# Antibody Fv substitutions against a bacterial endonuclease

Target, a bacterial endonuclease: MNKGYVYFLTNYRRTPIYIGVTNNIHSRVWKHKLGEGSLFTSKYKLTILIYAEEYDTISDAIAREKQLKNWHKQWKWNLVKQNNPTLEDWYDTLRGW

Starting Fv, with heavy chain (HC) and light chain (LC) each numbered sequentially: VH: EVQLVQSGAEVKKPGSSVKVSCKASGYTFTSSFMHWVRQAPGQGLEWIGEIYAYSGRTNYNQKFKDRATLTVDKSTSTAYMELSSLRSEDTAVYYCARQPLILSPSENSGIWGQGTLVTVSS VL: DIQMTQSPSSVSASVGDRVTITCKASQGDQPYLAWYQQKPGKSPKLLIYAAGVLQSGVPSRFSDSGSGTDFTLTISSLQPEDFATYFCQQRYDGTVTFGGGTKVEIK

A model of the two together, with the target as the first chain:
């Protein structure tokens, strides 16, 4: 059974939020850090993993992504800050994922 | 199965300190925050603070900042909460609670320890 | 600083009743609050954590609504196992704050 993940990225200044979905969160975020994620995330250097959710299927994760993209910017930041108040990069804790 | 098993009940005198332990199992200890919350008899929940198990970074409720100390021992997957200068109003059940970094609808998310009763009396 | 005003403090209800619990935050602009259930002598159990996302094993009769500062937990048809105390929870400016609780009792 392949899990689905919704994840939030930001830049080193923590100014924008990018929302993505994947079935392989460790490798996907690693590609972002290498500048190989997408043209958009590479251009704006969105490499800092600040939030993630896990779902039983990729379809559930895609549905959640669509819901979150309809939120205004402040709610996206507040969701992150309720769970990651210091906006730490969580990537290094994905060891073994 | 994620479990948080706390140390046993304690009876303390005013002015002393207590250190409550919370042994974690069933998950990667460093990939989470550990929260501490207390509940006085018949009262609501009061957040003491949190510790990021990866770095040891803490964040305290201002009310407890001068008396509470949160630590972790990564080698034993154990979190500790120490509260000093105890008073009778510190009598409460003290809970540890896990916050995973990656949130999931799994019942293994949002797990709390069984609670530790600390009674402060003269 | 921030206050979470939870109402009512208690409610007497019968099995099958619809129960509504509200929380109002004095500050904040949140997309959701977390909601917990606590039975006597037990630790709290997380019900809702991410804007309408129920924890696994939480029955669909539980739902949340609201945003900003005004939030509601609804139990659409109360069951015997739902008699408990319920708490909302918010984090604002780094500090976690709980509502005062709502005790749901048998009428």
């Amino acid at each position: 059974m392949n899990k689905g993940y919704v994840y939030f990225l930001t830049n080193y200044r923590r100014t924008p939020i990018y929302i993505g979905v994947t079935n392989n969160i460790h490798s996907r975020v690693w590609k972002h850090k290498l500048g190989e994620g997408s043209l958009f995330t590479s251009k704006y250097k969105l490499t800092i993993l600040i939030y993630a959710e896990e779902y039983d299927t990729i379809s559930d994760a895609i549905a959640r992504e669509k819901q979150l993209k309809n939120w205004h910017k402040q709610w996206k930041w507040n969701l992150v800050k309720q769970n990651n108040p210091t906006l730490e990069d969580w990537y290094d804790t994905l060891r073994g994922w | 199965e994620v479990q948080l098993v706390q140390s046993g009940a304690e009876v303390k005198k005013p002015g002393s300190s207590v250190k409550v332990s919370c042994k974690a199992s069933g998950y990667t200890f460093t990939s989470s925050f550990m929260h501490w919350v207390r509940q006085a008899p018949g009262q609501g929940l009061e957040w003491i603070g949190e510790i990021y198990a990866y770095s040891g970074r803490t964040n305290y409720n201002q009310k407890f900042k001068d008396r509470a100390t949160l630590t972790v021992d990564k080698s034993t997957s154990t979190a500790y909460m120490e509260l000093s200068s105890l008073r009778s109003e510190d009598t409460a059940v003290y809970y540890c609670a896990r916050q995973p970094l990656i949130l999931s609808p799994s019942e293994n998310s949002g797990i709390w320890g069984q609670g530790t009763l600390v009674t402060v009396s003269s | 600083d921030i206050q979470m005003t939870q109402s009512p403090s208690s409610v007497s209800a019968s099995v099958g009743d619809r129960v509504t619990i509200t929380c109002k935050a004095s500050q904040g602009d949140q997309p959701y609050l977390a909601w917990y259930q606590q039975k006597p002598g037990k630790s709290p159990k997380l019900l809702i954590y991410a804007a309408g996302v129920l924890q696994s094993g939480v029955p669909s009769r539980f739902s949340d609504s609201g945003s900003g500062t005004d939030f509601t937990l609804t139990i659409s048809s109360l069951q015997p196992e739902d008699f408990a105390t319920y708490f909302c929870q918010q984090r604002y400016d780094g500090t976690v704050t709980f509502g005062g609780g709502t005790k749901v009792e048998i009428k």

Nothing was measured experimentally; all structures and binding effects are computational predictions.

## The HC loops and the LC contacts around target Q82

Step 1. After HC S104R/LC A50L, the predicted affinity was about the same as that of the starting Fv, which remained the parent. In CDR-H3, arginine turned the serine's hydrogen bond with target E54 into a salt bridge. In CDR-L2, the alanine's backbone hydrogen bond to target R64 gave way to leucine resting against target E53. Either both changes mattered little or they cancelled.

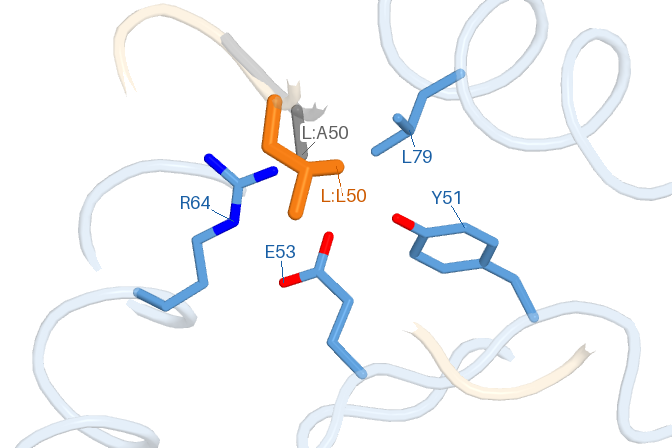
LC A50L near target E53 and R64, with the old side chain in gray, the new one in orange and target residues in blue. Only one of the repeated predictions is pictured each time, with dashes for its possible hydrogen bonds; the text goes by what most predictions agree on, which may be fewer bonds.

Step 2. HC Y54W/LC R91G, when placed in the parent, shifted predicted binding unfavorably. The CDR-H2 tryptophan kept the tyrosine's contact with target T93 and also reached D92. In CDR-L3, LC R91 had hydrogen-bonded to the backbone of target Q82 and lain against Q82 and P85, whereas glycine only grazed K81 and Q82. Losing the arginine is the likelier cause, though the substitutions were not separated.

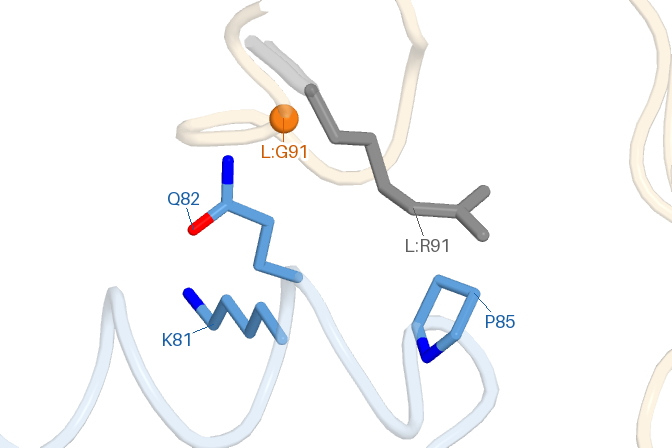
LC R91G beside target K81, Q82 and P85.

Step 3. Of the parent and the LC Y32I variant, neither was predicted to be the better binder. The CDR-L1 tyrosine had rested against L79 and Q82 on a target helix. Isoleucine gave up that packing, but its backbone hydrogen-bonded to target Q82, and HC Y54 gained contact with target D92. These additions may have offset the loss of the ring.

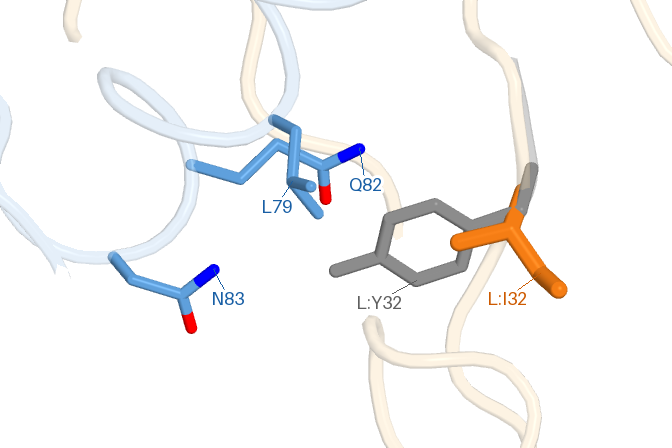
LC Y32I with target L79, Q82 and N83.

Step 4. Against the target, the LC Y32W variant was predicted to perform worse than the parent. Tryptophan kept the tyrosine's contacts with target L79 and Q82 and added one with W71, so the contacts alone do not explain the result. The larger ring may have fitted awkwardly against the helix.

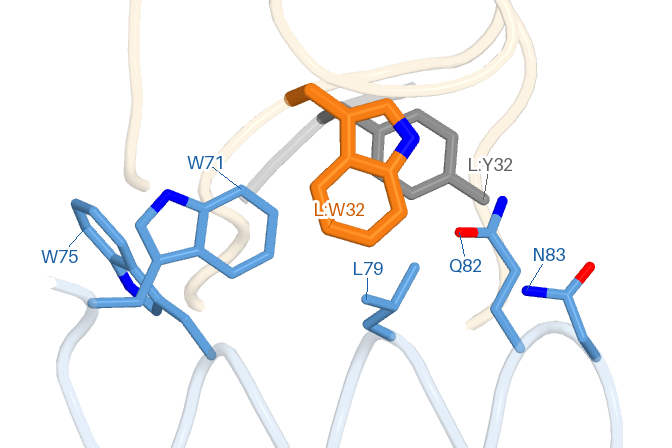
LC Y32W among target W71, W75, L79, Q82 and N83.

Step 5. The computed outcome for LC R91Y, relative to the parent, was a loss. Tyrosine lay against target K81 and Q82 but lacked the arginine's bond to the Q82 backbone and its contact with P85. LC Q30 also lost its hydrogen bond to target Q82, and the bonds of HC Q99 rearranged. A rigid ring seems a poor replacement for a long, flexible hydrogen-bond donor here.

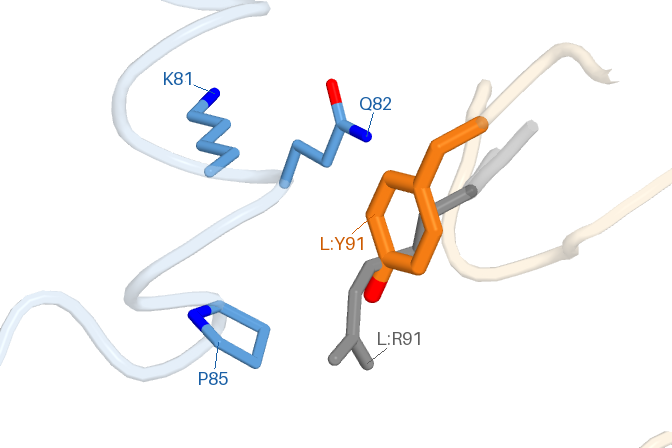
LC R91Y beside target K81, Q82 and P85.

Step 6. After HC R57H/LC P31V, the predicted affinity was far lower. In the parent, HC R57 in CDR-H2 formed a salt bridge with target E88, and LC P31 in CDR-L1 sat against target W71 and W75. The variant could not be placed reliably, so its contacts are unknown. Histidine is shorter than arginine and mostly uncharged, while valine lacks proline's loop-stiffening ring; either change could have been responsible.

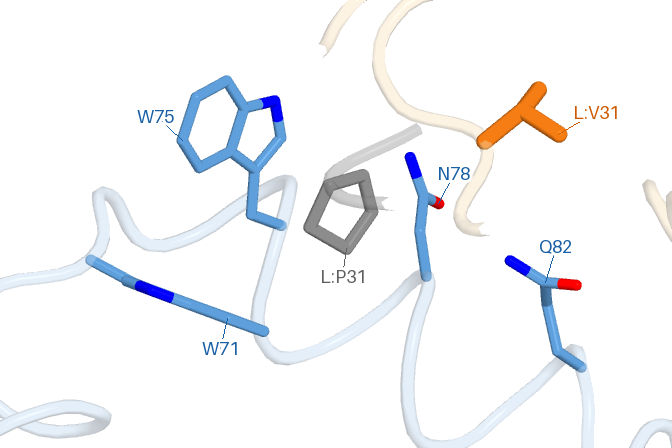
LC P31V, overlaid on the parent's pose, near target W71 and W75.

## The HC loops along the target's E54 strand and C-terminal stretch

Step 7. Placing HC Y54E in the parent left predicted binding about where it was. The tyrosine had leaned on target T93, while glutamate found no lasting partner, and HC S31 lost its hydrogen bond to the target T93 backbone. Those contacts apparently contributed little, although a new backbone bond from LC R91 to target Q82 may have compensated.

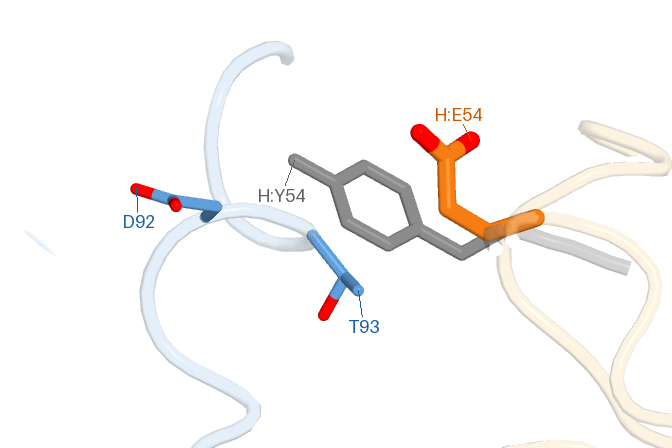
HC Y54E next to target D92 and T93.

Step 8. Between the parent and the HC S104K variant, the predictions favored neither. Lysine lay against target E54 in place of the serine's hydrogen bond, without forming a salt bridge. Together with step 1, this suggested that a positive charge at HC position 104 offers little, despite the acidic neighbor. The starting Fv was still the parent.

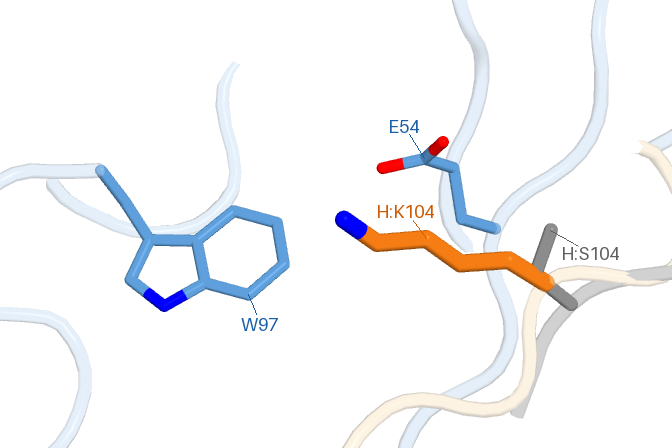
HC S104K with target E54 and W97.

Step 9. The HC S31R variant performed better than the parent in the predictions. The CDR-H1 serine had only hydrogen-bonded to the backbone of target T93. Arginine bonded to the backbones of target T93 and R95 and lay along T93 and W97. Its length and spread of donor groups probably suited the backbone carbonyls at the target's C-terminus. This variant became the parent.

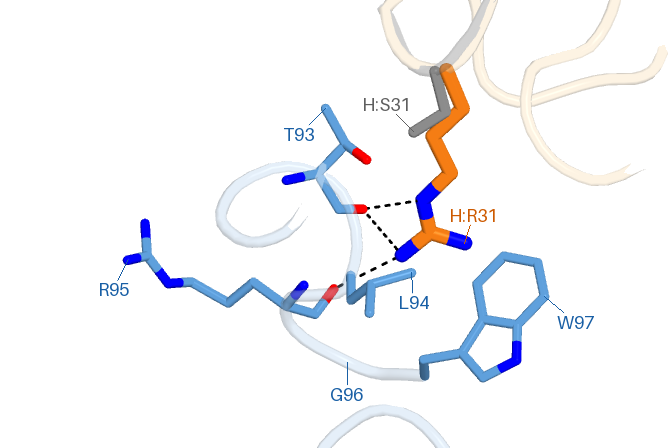
HC S31R along target residues T93 to W97.

Step 10. For HC L101W, the modelled outcome against the parent was a loss. The CDR-H3 leucine had touched both target W90 and T93, but tryptophan kept only W90. HC L103 gained contact with target N83, while LC Y32 lost a backbone hydrogen bond to target Q82. The bulky ring may have been too large for the space and nudged its neighbors.

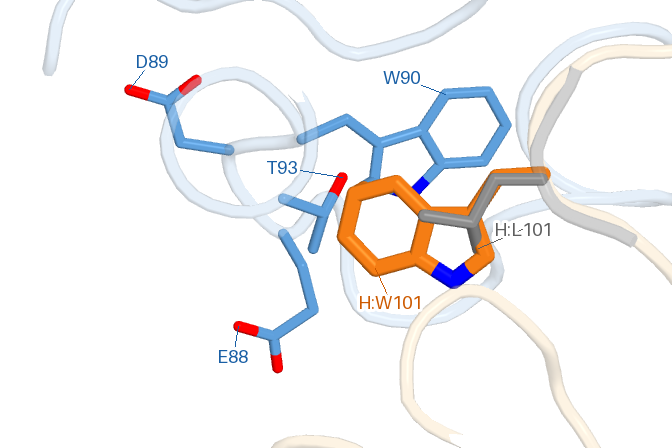
HC L101W near target E88, D89, W90 and T93.

Step 11. After HC R57Y/I102T, the computed affinity was much lower, and the variant had no dependable binding geometry. In the parent, HC R57 touched target T86 and paired with E88, while HC I102 in CDR-H3 nestled among target Y5, A52, E53, E54 and W97. Tyrosine cannot supply that charge, and threonine is smaller and more polar than isoleucine. Both losses are plausible causes, and their shares are unknown.

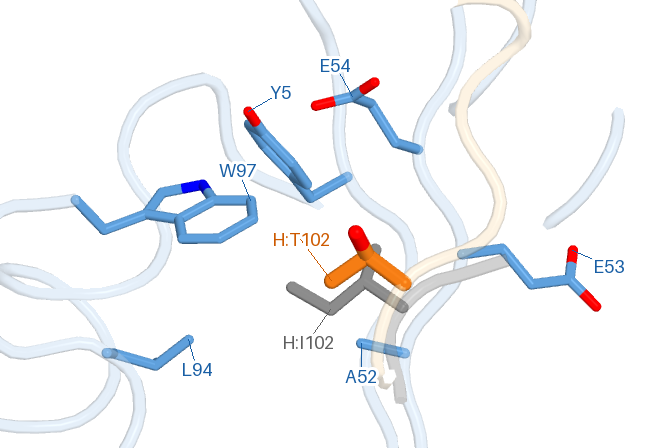
HC I102T, overlaid on the parent's pose, among target Y5, A52, E53, E54, L94 and W97.

Step 12. HC L103Q/LC V53I, introduced into the parent, shifted predicted binding favorably. In CDR-H3, glutamine kept the leucine's main-chain pairing with target E54, gave up the pairing with A52 and the contact with Y51, and hydrogen-bonded to N83. In CDR-L2, isoleucine brushed target Y55 and R64, where valine had made no consistent contact. The new polar bond is a plausible explanation, but neither substitution was tested alone. Both were carried forward.

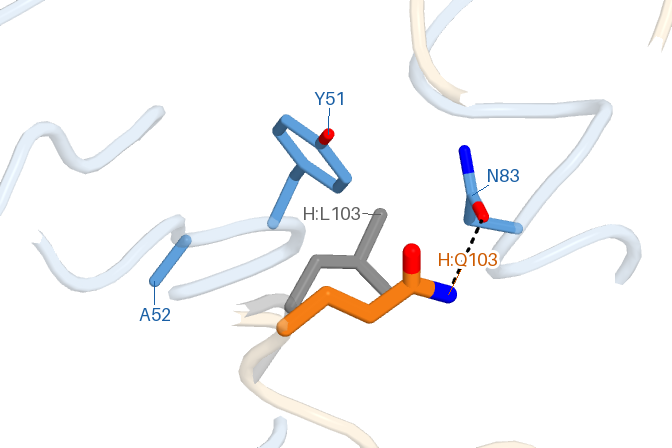
HC L103Q with target Y51, A52 and N83.

Step 13. Of the parent and the HC S55R variant, neither emerged as the stronger predicted binder. The CDR-H2 serine had not engaged the target, whereas arginine formed salt bridges with target E88 and D92. Surface ion pairs often barely repay the cost of shedding water and immobilizing a long side chain, which may be what happened here. The parent was kept.

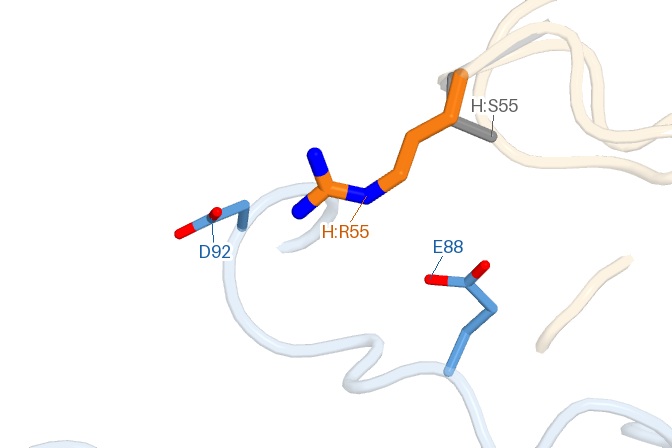
HC S55R near target E88 and D92.

## CDR-H2, CDR-L1 and CDR-H1

Step 14. Against the target, the HC R57L/LC P31G variant was predicted to do worse than the parent. Leucine still touched target T86 and E88 but could not form the arginine's salt bridge. Glycine only skimmed target W71 and W75, and LC Q30 and LC Y32 lost hydrogen bonds to target Q82 and N83, respectively. The missing charge, a looser CDR-L1, or both could account for this.

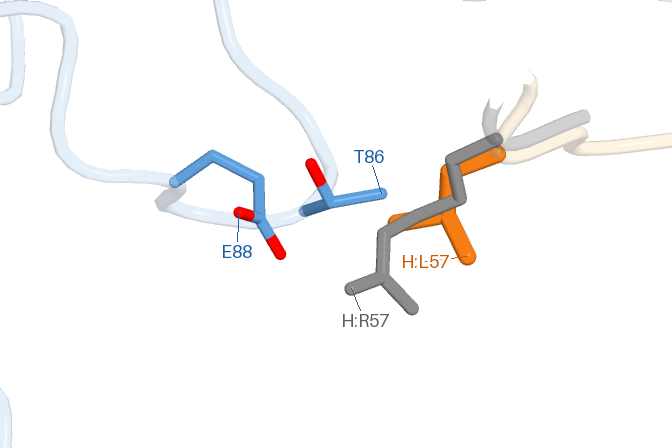
HC R57L beside target T86 and E88.

Step 15. The predicted outcome for the reversion HC R31S, compared with the parent, was a loss. Serine retained the hydrogen bond to the target T93 backbone but lost the bond to R95 and the packing against T93 and W97. This mirrored step 9 and supported the value of arginine's reach in a different parent.

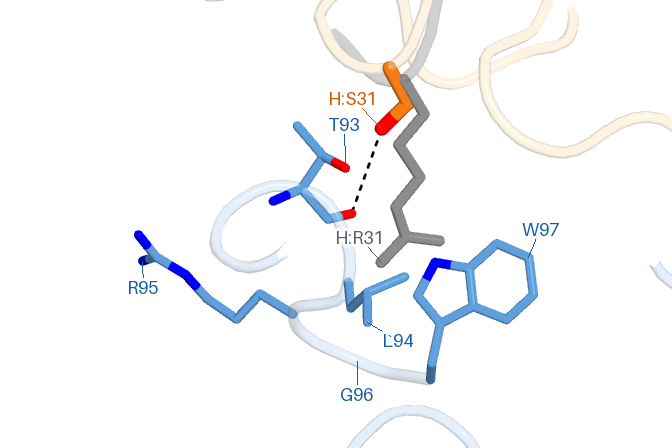
HC R31S along target residues T93 to W97.

## The LC loops and CDR-H3

Step 16. After LC A50L/R91K, the modelled affinity was far lower. Leucine kept the backbone hydrogen bond to target R64. Lysine kept the arginine's interactions with target Q82 but lost P85, and elsewhere HC I102 lost contact with target Y5 and HC Y54 with target D92. These modest changes do not readily explain so large a drop. LC A50L had been tolerated in another pairing in step 1, which points toward LC R91K without isolating it.

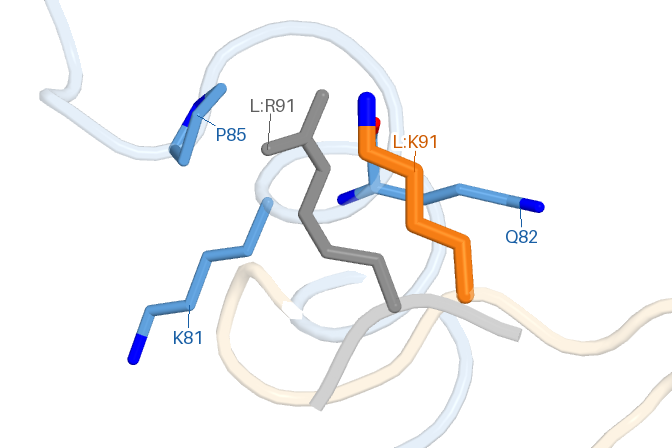
LC R91K beside target K81, Q82 and P85.

Step 17. LC Y32R, when placed in the parent, moved predicted binding in the unfavorable direction. In this parent, the tyrosine lay against target L79 and Q82, bonded to Q82 through its backbone, and hydrogen-bonded to N83. Arginine held none of these contacts, and HC I102 again lost target Y5. A charged, flexible side chain probably suits this partly hydrophobic patch less well than tyrosine or isoleucine.

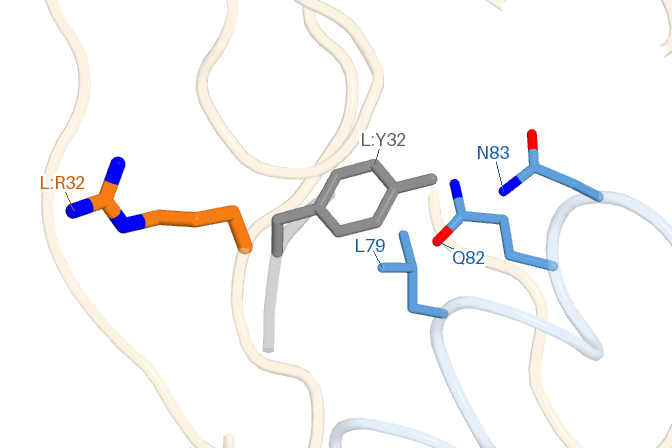
LC Y32R with target L79, Q82 and N83.

Step 18. Of the parent and the HC E107K variant, the better predicted binder was the variant. The CDR-H3 glutamate had made no persistent contact, while lysine formed a salt bridge with target E54. Reversing the charge may have removed a repulsion as well as adding an attraction, which would distinguish it from the replacements of uncharged HC S104. The substitution was kept.

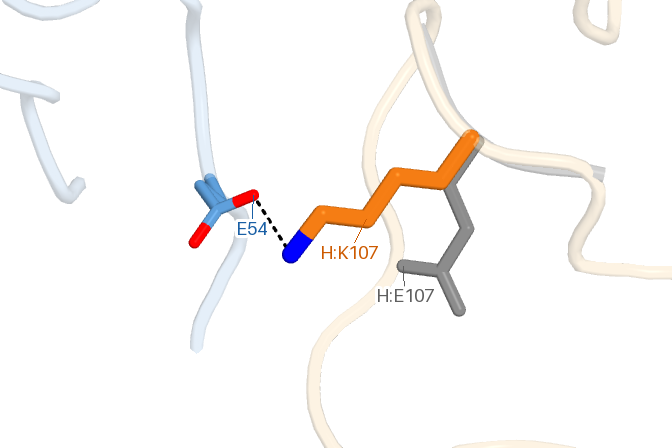
HC E107K next to target E54.

## The whole interface

The best design combined HC S31R/L103Q/E107K with LC V53I. It was predicted to bind far better than the starting Fv, and its interface was modelled with confidence.

Its sequence: VH: EVQLVQSGAEVKKPGSSVKVSCKASGYTFTRSFMHWVRQAPGQGLEWIGEIYAYSGRTNYNQKFKDRATLTVDKSTSTAYMELSSLRSEDTAVYYCARQPLIQSPSKNSGIWGQGTLVTVSS VL: DIQMTQSPSSVSASVGDRVTITCKASQGDQPYLAWYQQKPGKSPKLLIYAAGILQSGVPSRFSDSGSGTDFTLTISSLQPEDFATYFCQQRYDGTVTFGGGTKVEIK

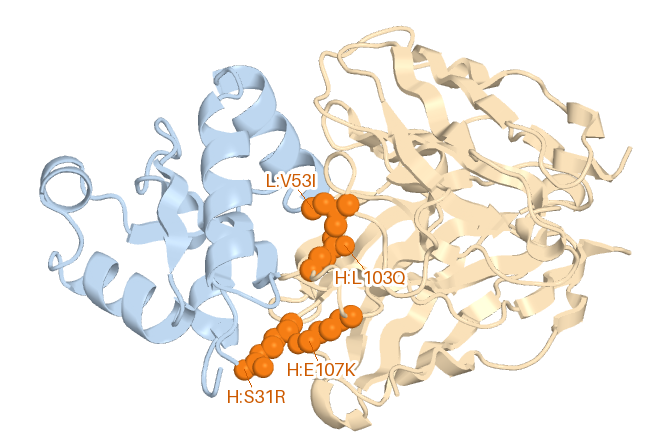
The final complex, with the target in pale blue, the Fv in pale orange and side chains that differ from the start as orange spheres.

On the HC, the predictions favored arginine at position 31, long enough to reach the backbone of target R95 and lie against W97, and lysine at position 107, opposite target E54. Glutamine at HC 103, bonding to target N83, was favored together with isoleucine at LC 53. Between these polar contacts, the best design kept aliphatic side chains: HC L101 against target W90 and T93, and HC I102 among target Y5, W97 and the E54 strand.

On the LC, the predictions favored arginine at position 91, against target Q82 and P85, since every variant lacking it fared worse, even the one with lysine. LC position 32 accepted an uncharged side chain of moderate size, tyrosine or isoleucine. HC R57, paired with target E88, and LC P31, against target W71 and W75, also appear worth keeping, although they, like HC I102, were changed only alongside another substitution.

The predictions argued against tryptophan at HC 101 or LC 32, and against arginine at LC 32. They showed no benefit from positive charges at HC 55 or HC 104, so a new salt bridge in a model was not by itself a sign of a better design.